Antibody contacts with an SH3 domain-containing protein from Lactococcus petauri

The target is an SH3 domain-containing protein from Lactococcus petauri, and the sequence used may be just one domain of it.

Target sequence: ILRIPDASTPSPSGQGAGTYKVTASTLNVRDYPSTKKGKVVAAYSFGQSVNISEVITSEGMKWGTYTSYSGAKRYISMDYLKK

The binder is an antibody Fv, with heavy chain (HC) and light chain (LC) each numbered sequentially.

Starting design: VH: QVQLTESGPGLVAPSQSLSITCTVSGFSLTSAIIHWVRQPPGKGLEWLVVIEYNDDKKYNSALKSRLSISKDNSKSQVFLKMNSLQTDDTAMYYCAREGVETYWGQGTTLTVSS VL: DIELTQSPATLSVTPGDSVSLSCRASQSVDDFLHWYQQKSHESPRLLIKYANELMSGIPSRFSGSGSGTDFTLSINSVETEDFGMYFCQQLFNSPYTFGGGTKLEIK

Predicted structure:
């Protein structure tokens, strides 16, 4: 099992677990927290709600994580989410 | 540290075209949403155009026929082009990054005068 | 296009006064409404995002309220550095229009 980067810790500053609304026209969901390495596996549209379990930092970006219905880990940029 | 810097021609004649470059640093354009906004002297802000991280584009309705936007991710540059310039296109032109934090460039002045 | 009407156009006050600035949208923008401050010869500065979320580094005397079509920016006890222009912007539907602005000036 690969270890996630040690510099990735959940932020306590008001961007944590919770329900968020999408602010971008289309917001990609990835299978890995990287715009280079992560494949787009789904997308949300403007105004849709997404439930975030944890926020991590990877490659200088904040990623919301959640587990899909099938059990797969999913990653979505916190830059385009609001409460 | 995030920075956006606009650069453009400064002075152009009526009927010519504007080309302004927004050079960014501290983030990747492949994950960013960039807007262009202008402000005529002594007046309010006018939204012009956005390029989304997935290259979707949306335009000011009144200016759509004269505007285009593109980017070069490898050069960290966003390009605004406006055709058929008139004197009322004289303004400060800003690029801005949308997100959890919002960043604006310092702006670049365009004067359209004969 | 969604029109944003800001009122008043100019608001003249003495430091220490409390004020409210209005932004009204021609149709609902839910809470997708930002407030900016702009001082002379500066780029706009985001004060409030999504109607009521105060940005980091903005003094707590600033607050925002409203949803749908009626929005208010409140400044409790105006300070001298608060004088300048204030703009609202909606980010609900393209084009992402700005209001015409309110000038806050010393009386």
């Amino acid at each position: 099992i690969l270890r996630i980067p040690d510099a990735s810790t959940p932020s306590p500053s008001g961007q944590g677990a919770g329900t968020y609304k999408v602010t971008a026209s289309t917001l990609n969901v990835r299978d890995y927290p990287s715009t280079k390495k992560g494949k787009v596996v789904a997308a949300y549209s403007f105004g849709q709600s997404v439930n975030i379990s944890e926020v991590i930092t990877s490659e200088g970006m904040k990623w919301g994580t959640y587990t899909s219905y099938s059990g797969a880990k999913r990653y979505i940029s916190m830059d385009y989410l609001k409460k | 540290q995030v920075q956006l810097t606009e650069s453009g021609p400064g002075l152009v004649a009526p009927s010519q075209s504007l080309s302004i470059t927004c050079t960014v640093s501290g983030f990747s354009l492949t994950s960013a949403i960039i807007h262009w906004v202008r402000q005529p002297p002594g007046k309010g802000l006018e939204w012009l155009v956005v390029i989304e991280y997935n290259d979707d584009k949306k335009y000011n309705s009144a200016l759509k026929s004269r505007l285009s936007i593109s980017k070069d991710n490898s050069k960290s540059q966003v390009f605004l082009k406006m055709n058929s310039l008139q004197t009322d296109d004289t303004a400060m032109y800003y690029c801005a990054r949308e997100g959890v934090e919002t960043y604006w460039g310092q702006g670049t002045t365009l004067t359209v005068s004969s | 296009d969604i029109e944003l009407t800001q009122s008043p156009a100019t608001l003249s006050v003495t430091p220490g006064d409390s004020v409210s600035l209005s932004c009204r949208a021609s149709q609902s923008v839910d809470d997708f409404l930002h407030w900016y401050q702009q001082k002379s010869h500066e780029s706009p500065r985001l004060l409030i995002k999504y109607a009521n979320e105060l940005m980091s580094g903005i003094p707590s005397r600033f607050s925002g309220s409203g949803s749908g079509t009626d929005f208010t920016l409140s400044i409790n006890s105006v300070e001298t550095e608060d004088f300048g222009m204030y703009f609202c912007q909606q980010l609900f539907n393209s084009p992402y229009t700005f209001g015409g602005g309110t000038k806050l000036e010393i009386k």

The site on the target takes in the strands and loop from Lys21 to Asn28, together with the loop residues Phe46, Asp79, Tyr80 and Lys82. Every structure and outcome here is computed, and none has been confirmed by experiment. Each trial makes its swaps together on the template, the best design so far.

Trial 1 swaps HC threonine 30 to serine, serine 31 to glycine and valine 100 to alanine. As I read the prediction, binding is about unchanged. Ser30, like the threonine, only grazes target Thr35. Gly31 and Ala100 give up packing against target Met61 and Asp79 but keep their backbone hydrogen bonds to target Tyr80 and Asp79, suggesting that the main chain matters most here. The template stays.

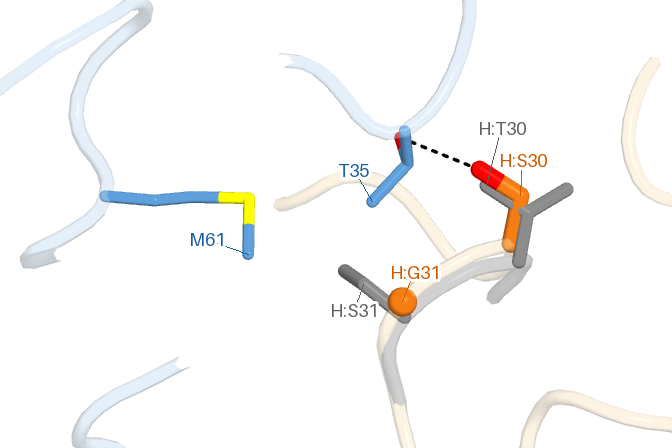
HC serine 31 to glycine and threonine 30 to serine near target Thr35 and Met61, with old side chains gray, new ones orange and target residues blue. Each close-up shows one of several predicted models, with close polar atoms joined by dashes; only those that persist from model to model count as bonds in the text.

Trial 2 swaps HC arginine 97 to tyrosine, LC aspartate 31 to proline and LC phenylalanine 32 to leucine. The variant is predicted to bind far less tightly, and cannot be placed reliably on the target. In the template, Arg97 has no steady contact, Asp31 forms a salt bridge with target Lys82, and Phe32 lies against target Lys21, Thr23, Phe46 and Lys82. Losing both the charge and the broad ring could explain the drop.

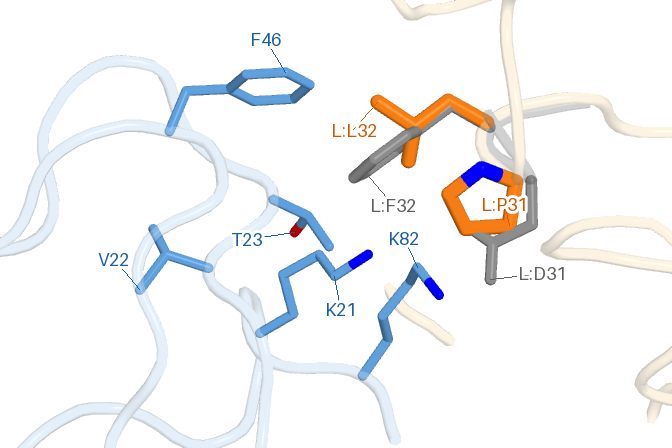
LC phenylalanine 32 to leucine and aspartate 31 to proline, laid onto the template's pose near target Phe46 and Lys82.

With HC alanine 32 to tyrosine, HC tyrosine 53 to tryptophan and LC phenylalanine 32 to serine, trial 3 is expected to hold the target much less firmly. Its pose is uncertain. The original Tyr53 hydrogen-bonds to the target backbone from Thr26 to Asn28 and rests on Leu27, Asn28 and Tyr80. Tryptophan lacks its hydroxyl, while serine cannot cover the surface that LC Phe32 does.

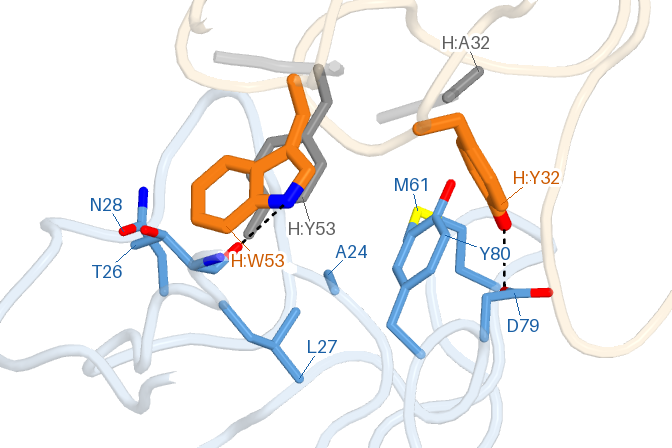
HC tyrosine 53 to tryptophan and alanine 32 to tyrosine near target Thr26, Asn28 and Tyr80.

In trial 4, HC alanine 32 to glycine, glutamate 52 to tyrosine and valine 100 to methionine amount to a predicted loss for binding. No dependable pose emerges. Glu52 hydrogen-bonds to target Ser25 in the template, and the bulkier residues at 52 and 100 may fit poorly.

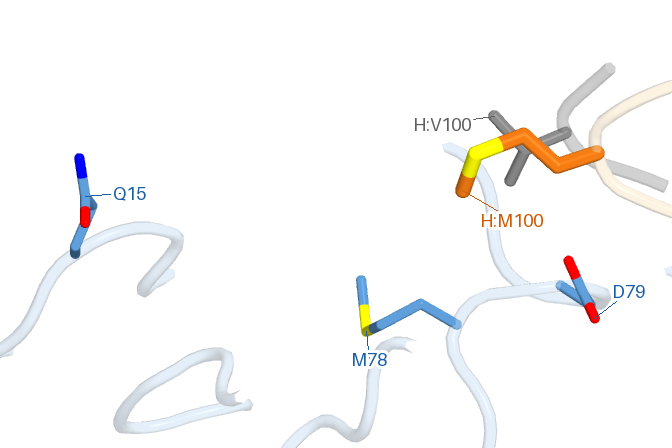
HC valine 100 to methionine near target Met78 and Asp79.

Trial 5 swaps HC tyrosine 53 to aspartate, HC asparagine 54 to aspartate and LC tyrosine 50 to lysine. This variant may well bind far more weakly, by prediction, and its placement is unresolved. Two contacting rings disappear, including Tyr50, which lies on target Thr23 and Lys82. A lysine there could also repel Lys82.

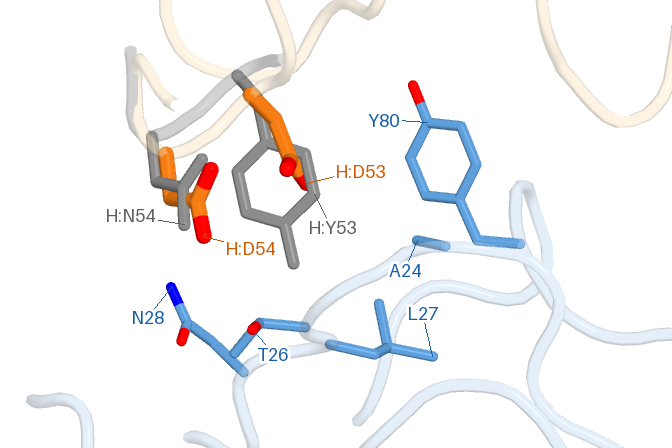
HC tyrosine 53 and asparagine 54 to aspartate, laid onto the template's pose near target Thr26 and Asn28.

With HC glutamate 52 to serine, HC tyrosine 53 to valine and LC leucine 91 to valine, trial 6 has a weaker modelled hold. The geometry is doubtful, but valine offers neither the reach nor the hydroxyl of Tyr53. Leu91 only brushes target Phe46 in the template.

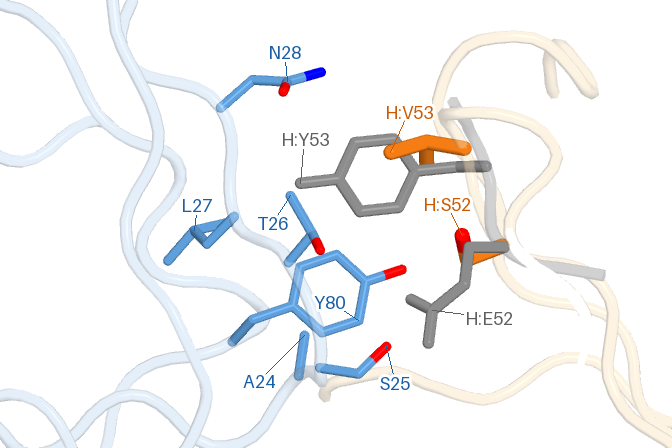
HC tyrosine 53 to valine and glutamate 52 to serine near target Ser25 to Asn28.

Trial 7 swaps HC valine 100 to tyrosine, LC aspartate 30 to serine and LC phenylalanine 92 to glycine, for a large predicted loss. The complex cannot be modelled with confidence. Glycine removes the ring that meets target Phe46, and tyrosine may crowd the backbone bond to target Asp79.

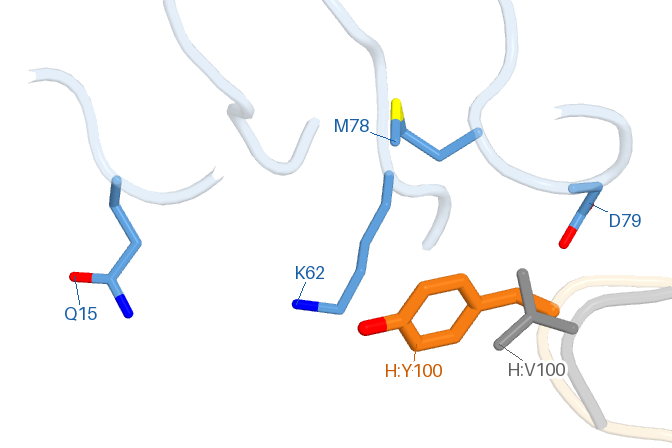
HC valine 100 to tyrosine near target Lys62, Met78 and Asp79.

Trial 8 swaps HC serine 31 to valine, glutamate 98 to phenylalanine and valine 100 to proline. The variant is expected to bind less tightly, with no trustworthy pose. All three positions lie by target Asp79 or Tyr80. Proline lacks an amide hydrogen and constrains the loop, which could upset the backbone pairing with Asp79.

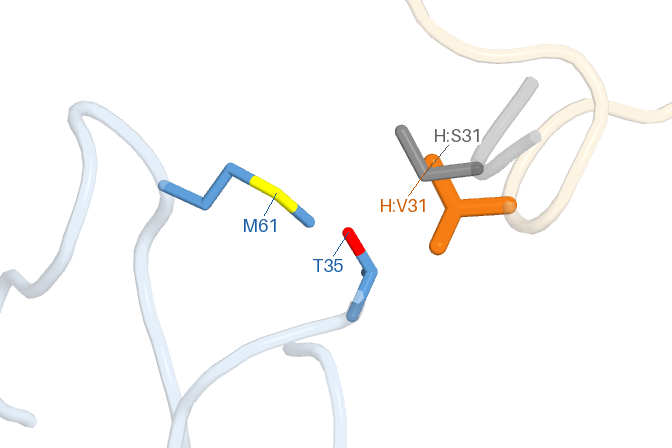
HC serine 31 to valine near target Thr35 and Met61.

With HC threonine 30 to serine, glutamate 52 to aspartate and valine 100 to alanine, trial 9 is predicted to hold the target far more firmly, and becomes the template. Ala100 adds to its backbone bonding with target Asp79, and HC Asn54 gains a hydrogen bond to target Asn28. Meanwhile, Asp52 lacks the bond to target Ser25, Ser30 has no steady contact, and HC Tyr53 keeps its backbone bond only with target Thr26. Trial 1 shares the swaps at 30 and 100, so the shorter acid may let its loop settle differently. That trial also carries Gly31, however, so Asp52 cannot take sole credit.

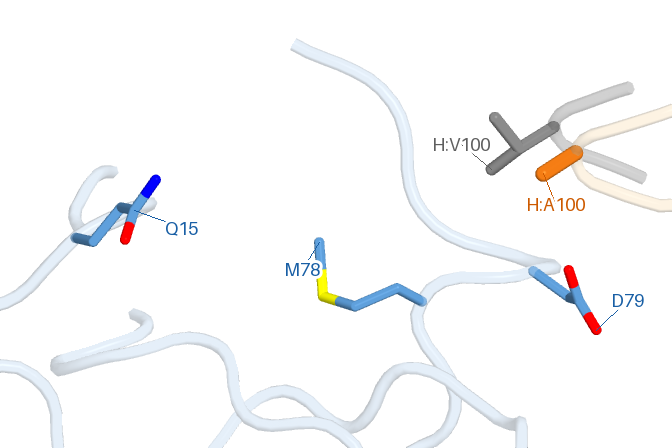
HC valine 100 to alanine near target Met78 and Asp79.

In trial 10, HC isoleucine 33 to methionine, LC phenylalanine 32 to tyrosine and LC phenylalanine 92 to lysine are, in the model, a heavy loss for binding. The pose is unreliable. Ile33 sits against target Tyr80 in the template, and both phenylalanines meet target Phe46, a contact that more polar groups may suit less well.

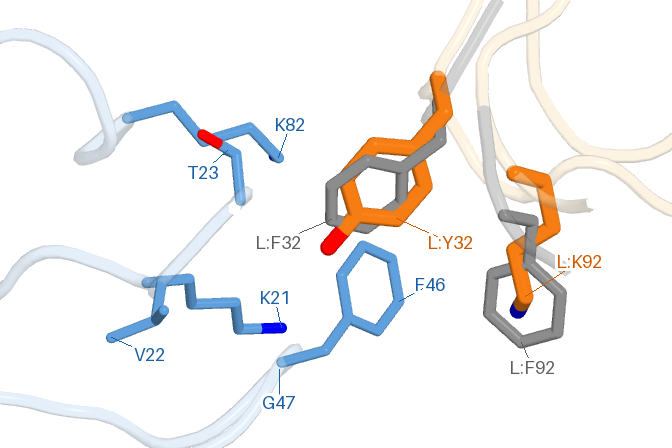
LC phenylalanine 32 to tyrosine and phenylalanine 92 to lysine near target Lys21, Phe46 and Lys82.

Trial 11 swaps HC tyrosine 53 to glutamine, lysine 58 to tryptophan and glycine 99 to methionine. Predicted binding is much weaker, and no clear arrangement is found. Glutamine can hydrogen-bond but has no ring to lay against target Thr26, Asn28 and Tyr80. Methionine adds bulk where Gly99 skirts target Asp79 and Tyr80.

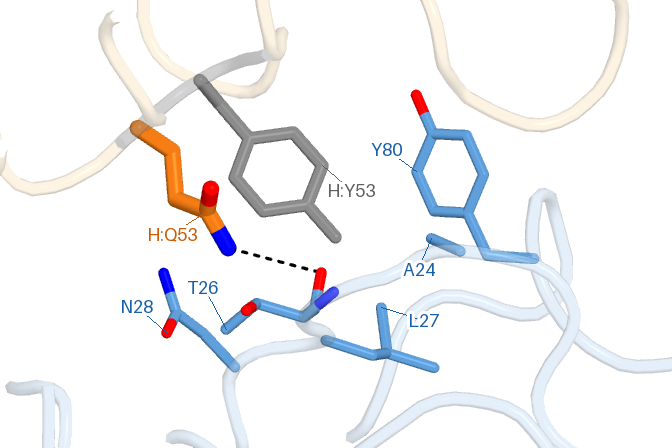
HC tyrosine 53 to glutamine near target Thr26, Asn28 and Tyr80.

With HC glutamate 98 to tryptophan, HC alanine 100 to leucine and LC tyrosine 96 to histidine, trial 12 has a far weaker computed hold. Leu100 keeps the main-chain pairing with target Asp79 but trades the additional hydrogen bonding for packing. Trp98 merely grazes target Tyr80, His96 loses a faint contact with target Ser25, and HC Ser31 loses its backbone bond to Tyr80. The added bulk seems to cost polar contacts while buying little.

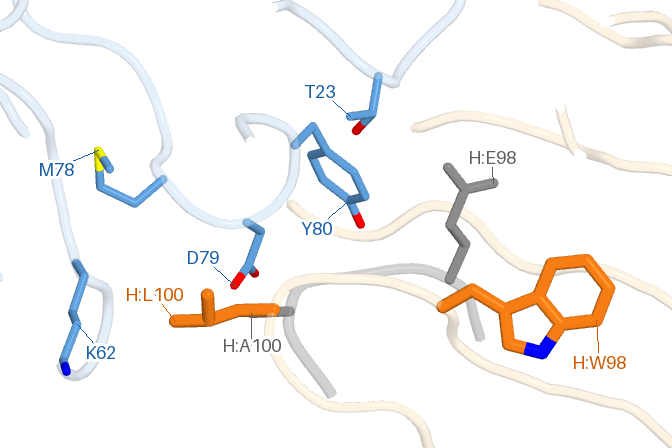
HC alanine 100 to leucine and glutamate 98 to tryptophan near target Asp79 and Tyr80.

Trial 13 swaps LC phenylalanine 32 to aspartate, leucine 91 to tyrosine and phenylalanine 92 to tyrosine, and I read the prediction as a large loss. Although the pose is unsettled, all three original side chains border target Phe46, so a charge and added hydroxyls plausibly disrupt a nonpolar patch.

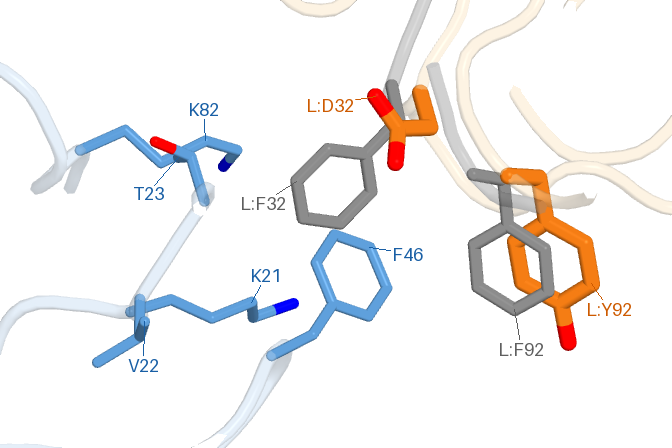
LC phenylalanine 32 to aspartate and phenylalanine 92 to tyrosine, laid onto the template's pose near target Phe46 and Lys82.

Trial 14 swaps HC serine 31 to glycine, alanine 32 to glycine and isoleucine 34 to valine. The variant is predicted to bind more tightly, and becomes the template. The new residues touch the target lightly or not at all, and position 31 loses its packing on target Thr35 and its bond to Tyr80. However, HC Ser30 now hydrogen-bonds to target Thr35, and the HC Glu98 backbone to target Tyr80. A smaller, more flexible loop may let its neighbours approach, though both glycines also appear in earlier variants that bring no gain.

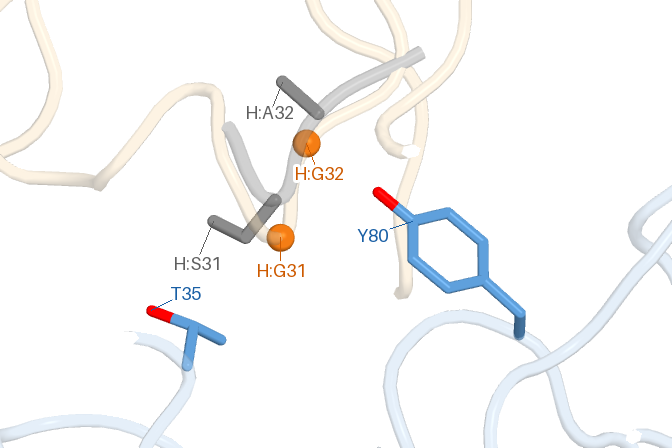
HC serine 31 and alanine 32 to glycine near target Thr35 and Tyr80.

With HC glycine 32 to glutamate, HC isoleucine 33 to methionine and LC tyrosine 96 to arginine, trial 15 is expected to grip far less firmly. Its position on the target is uncertain. The template's Ile33 both packs against target Tyr80 and bonds to it through its backbone, and longer side chains at 32 and 33 may disturb that fit.

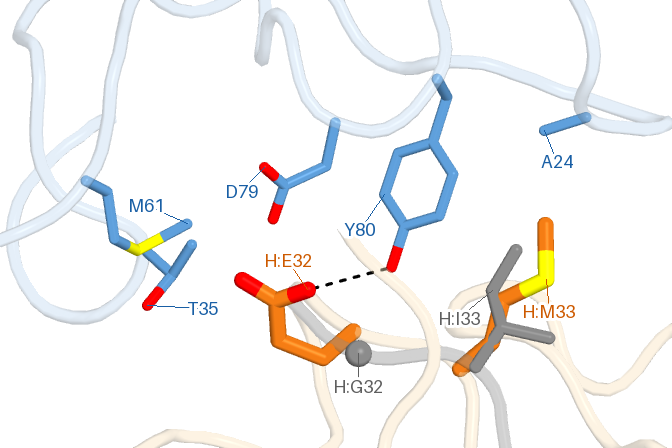
HC isoleucine 33 to methionine and glycine 32 to glutamate near target Asp79 and Tyr80.

In trial 16, HC alanine 100 to isoleucine, LC tyrosine 50 to threonine and LC leucine 91 to aspartate bring a steep predicted loss, without a credible pose. The swaps restore bulk beside target Asp79, remove the ring on target Thr23 and Lys82, and put a charge near target Phe46. Any of these could be responsible.

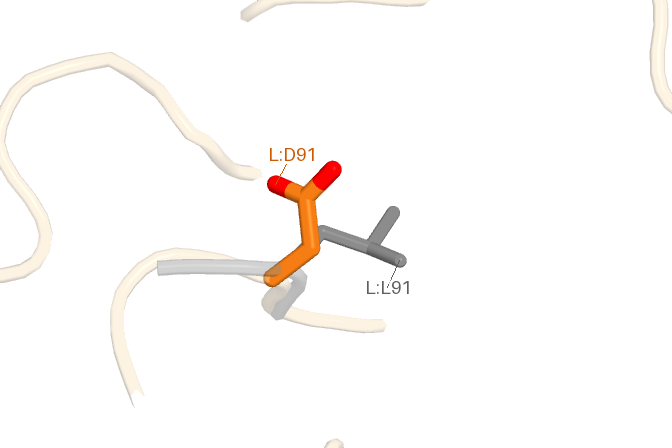
LC leucine 91 to aspartate, laid onto the template's pose, with no target residue close enough to draw.

Trial 17 swaps HC serine 30 to isoleucine, HC arginine 97 to isoleucine and LC phenylalanine 92 to serine. The variant is modelled as binding far less tightly. Ile30 loses the serine's hydrogen bonds to target Arg30 and Thr35, Ile97 loses the salt bridge that Arg97 by now makes with target Asp79, and Ser92 scarcely reaches target Phe46. HC Ile33 and Glu98 also lose their backbone bonds to target Tyr80, and HC Ala100 its main-chain pairing with Asp79. New contacts from HC Gly31 to Tyr80 and from Ala100 to Asp79 apparently do not compensate.

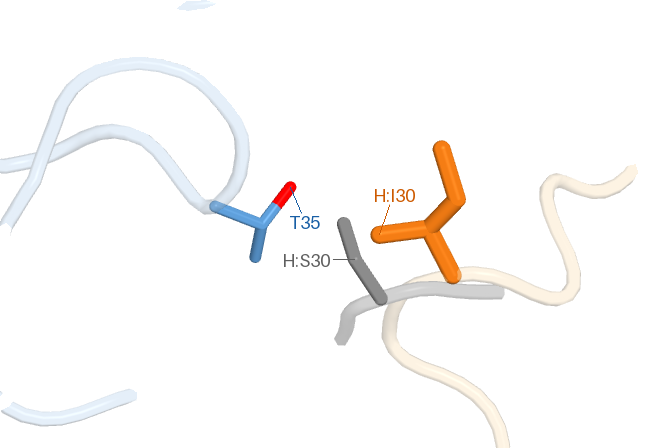
HC serine 30 to isoleucine near target Thr35.

The best design is the template from trial 14, which carries HC Ser30, Gly31, Gly32, Val34, Asp52 and Ala100 with the LC unchanged. It has a confidently modelled interface and is predicted to bind far better than the start.

Final design: VH: QVQLTESGPGLVAPSQSLSITCTVSGFSLSGGIVHWVRQPPGKGLEWLVVIDYNDDKKYNSALKSRLSISKDNSKSQVFLKMNSLQTDDTAMYYCAREGAETYWGQGTTLTVSS VL: DIELTQSPATLSVTPGDSVSLSCRASQSVDDFLHWYQQKSHESPRLLIKYANELMSGIPSRFSGSGSGTDFTLSINSVETEDFGMYFCQQLFNSPYTFGGGTKLEIK

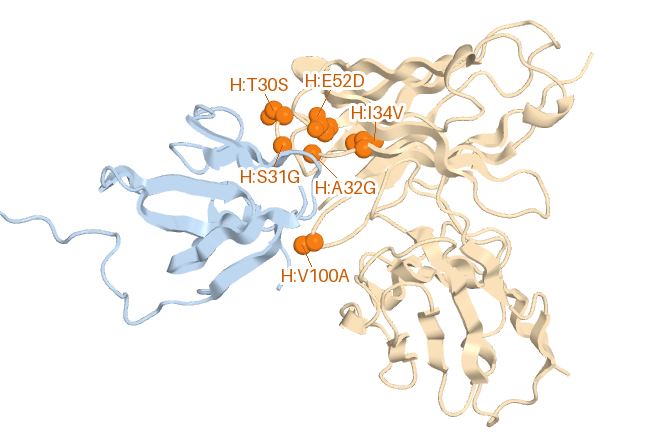
The whole final complex, with the target pale blue, the binder pale orange and side chains that differ from the start as orange spheres.

Since every trial combines swaps, preferences at single positions remain inferences. The predictions favor an HC that meets target Asp79 and Tyr80 through the backbones of Ile33, Glu98 and Ala100, with Arg97 supplying a complementary charge and small residues at 31, 32 and 100. They favor small polar Ser30 at target Thr35, and the ring and hydroxyl of Tyr53 along target Thr26 to Asn28, flanked by Asp52 and a hydrogen-bonding Asn54. On the LC, they favor Phe32 and Phe92 against target Phe46, with aromatic Tyr50 and acidic Asp31 at target Lys82. They weigh against adding bulk beside target Asp79 and Tyr80, bringing polar groups to target Phe46, and replacing these aromatic residues, even with other rings.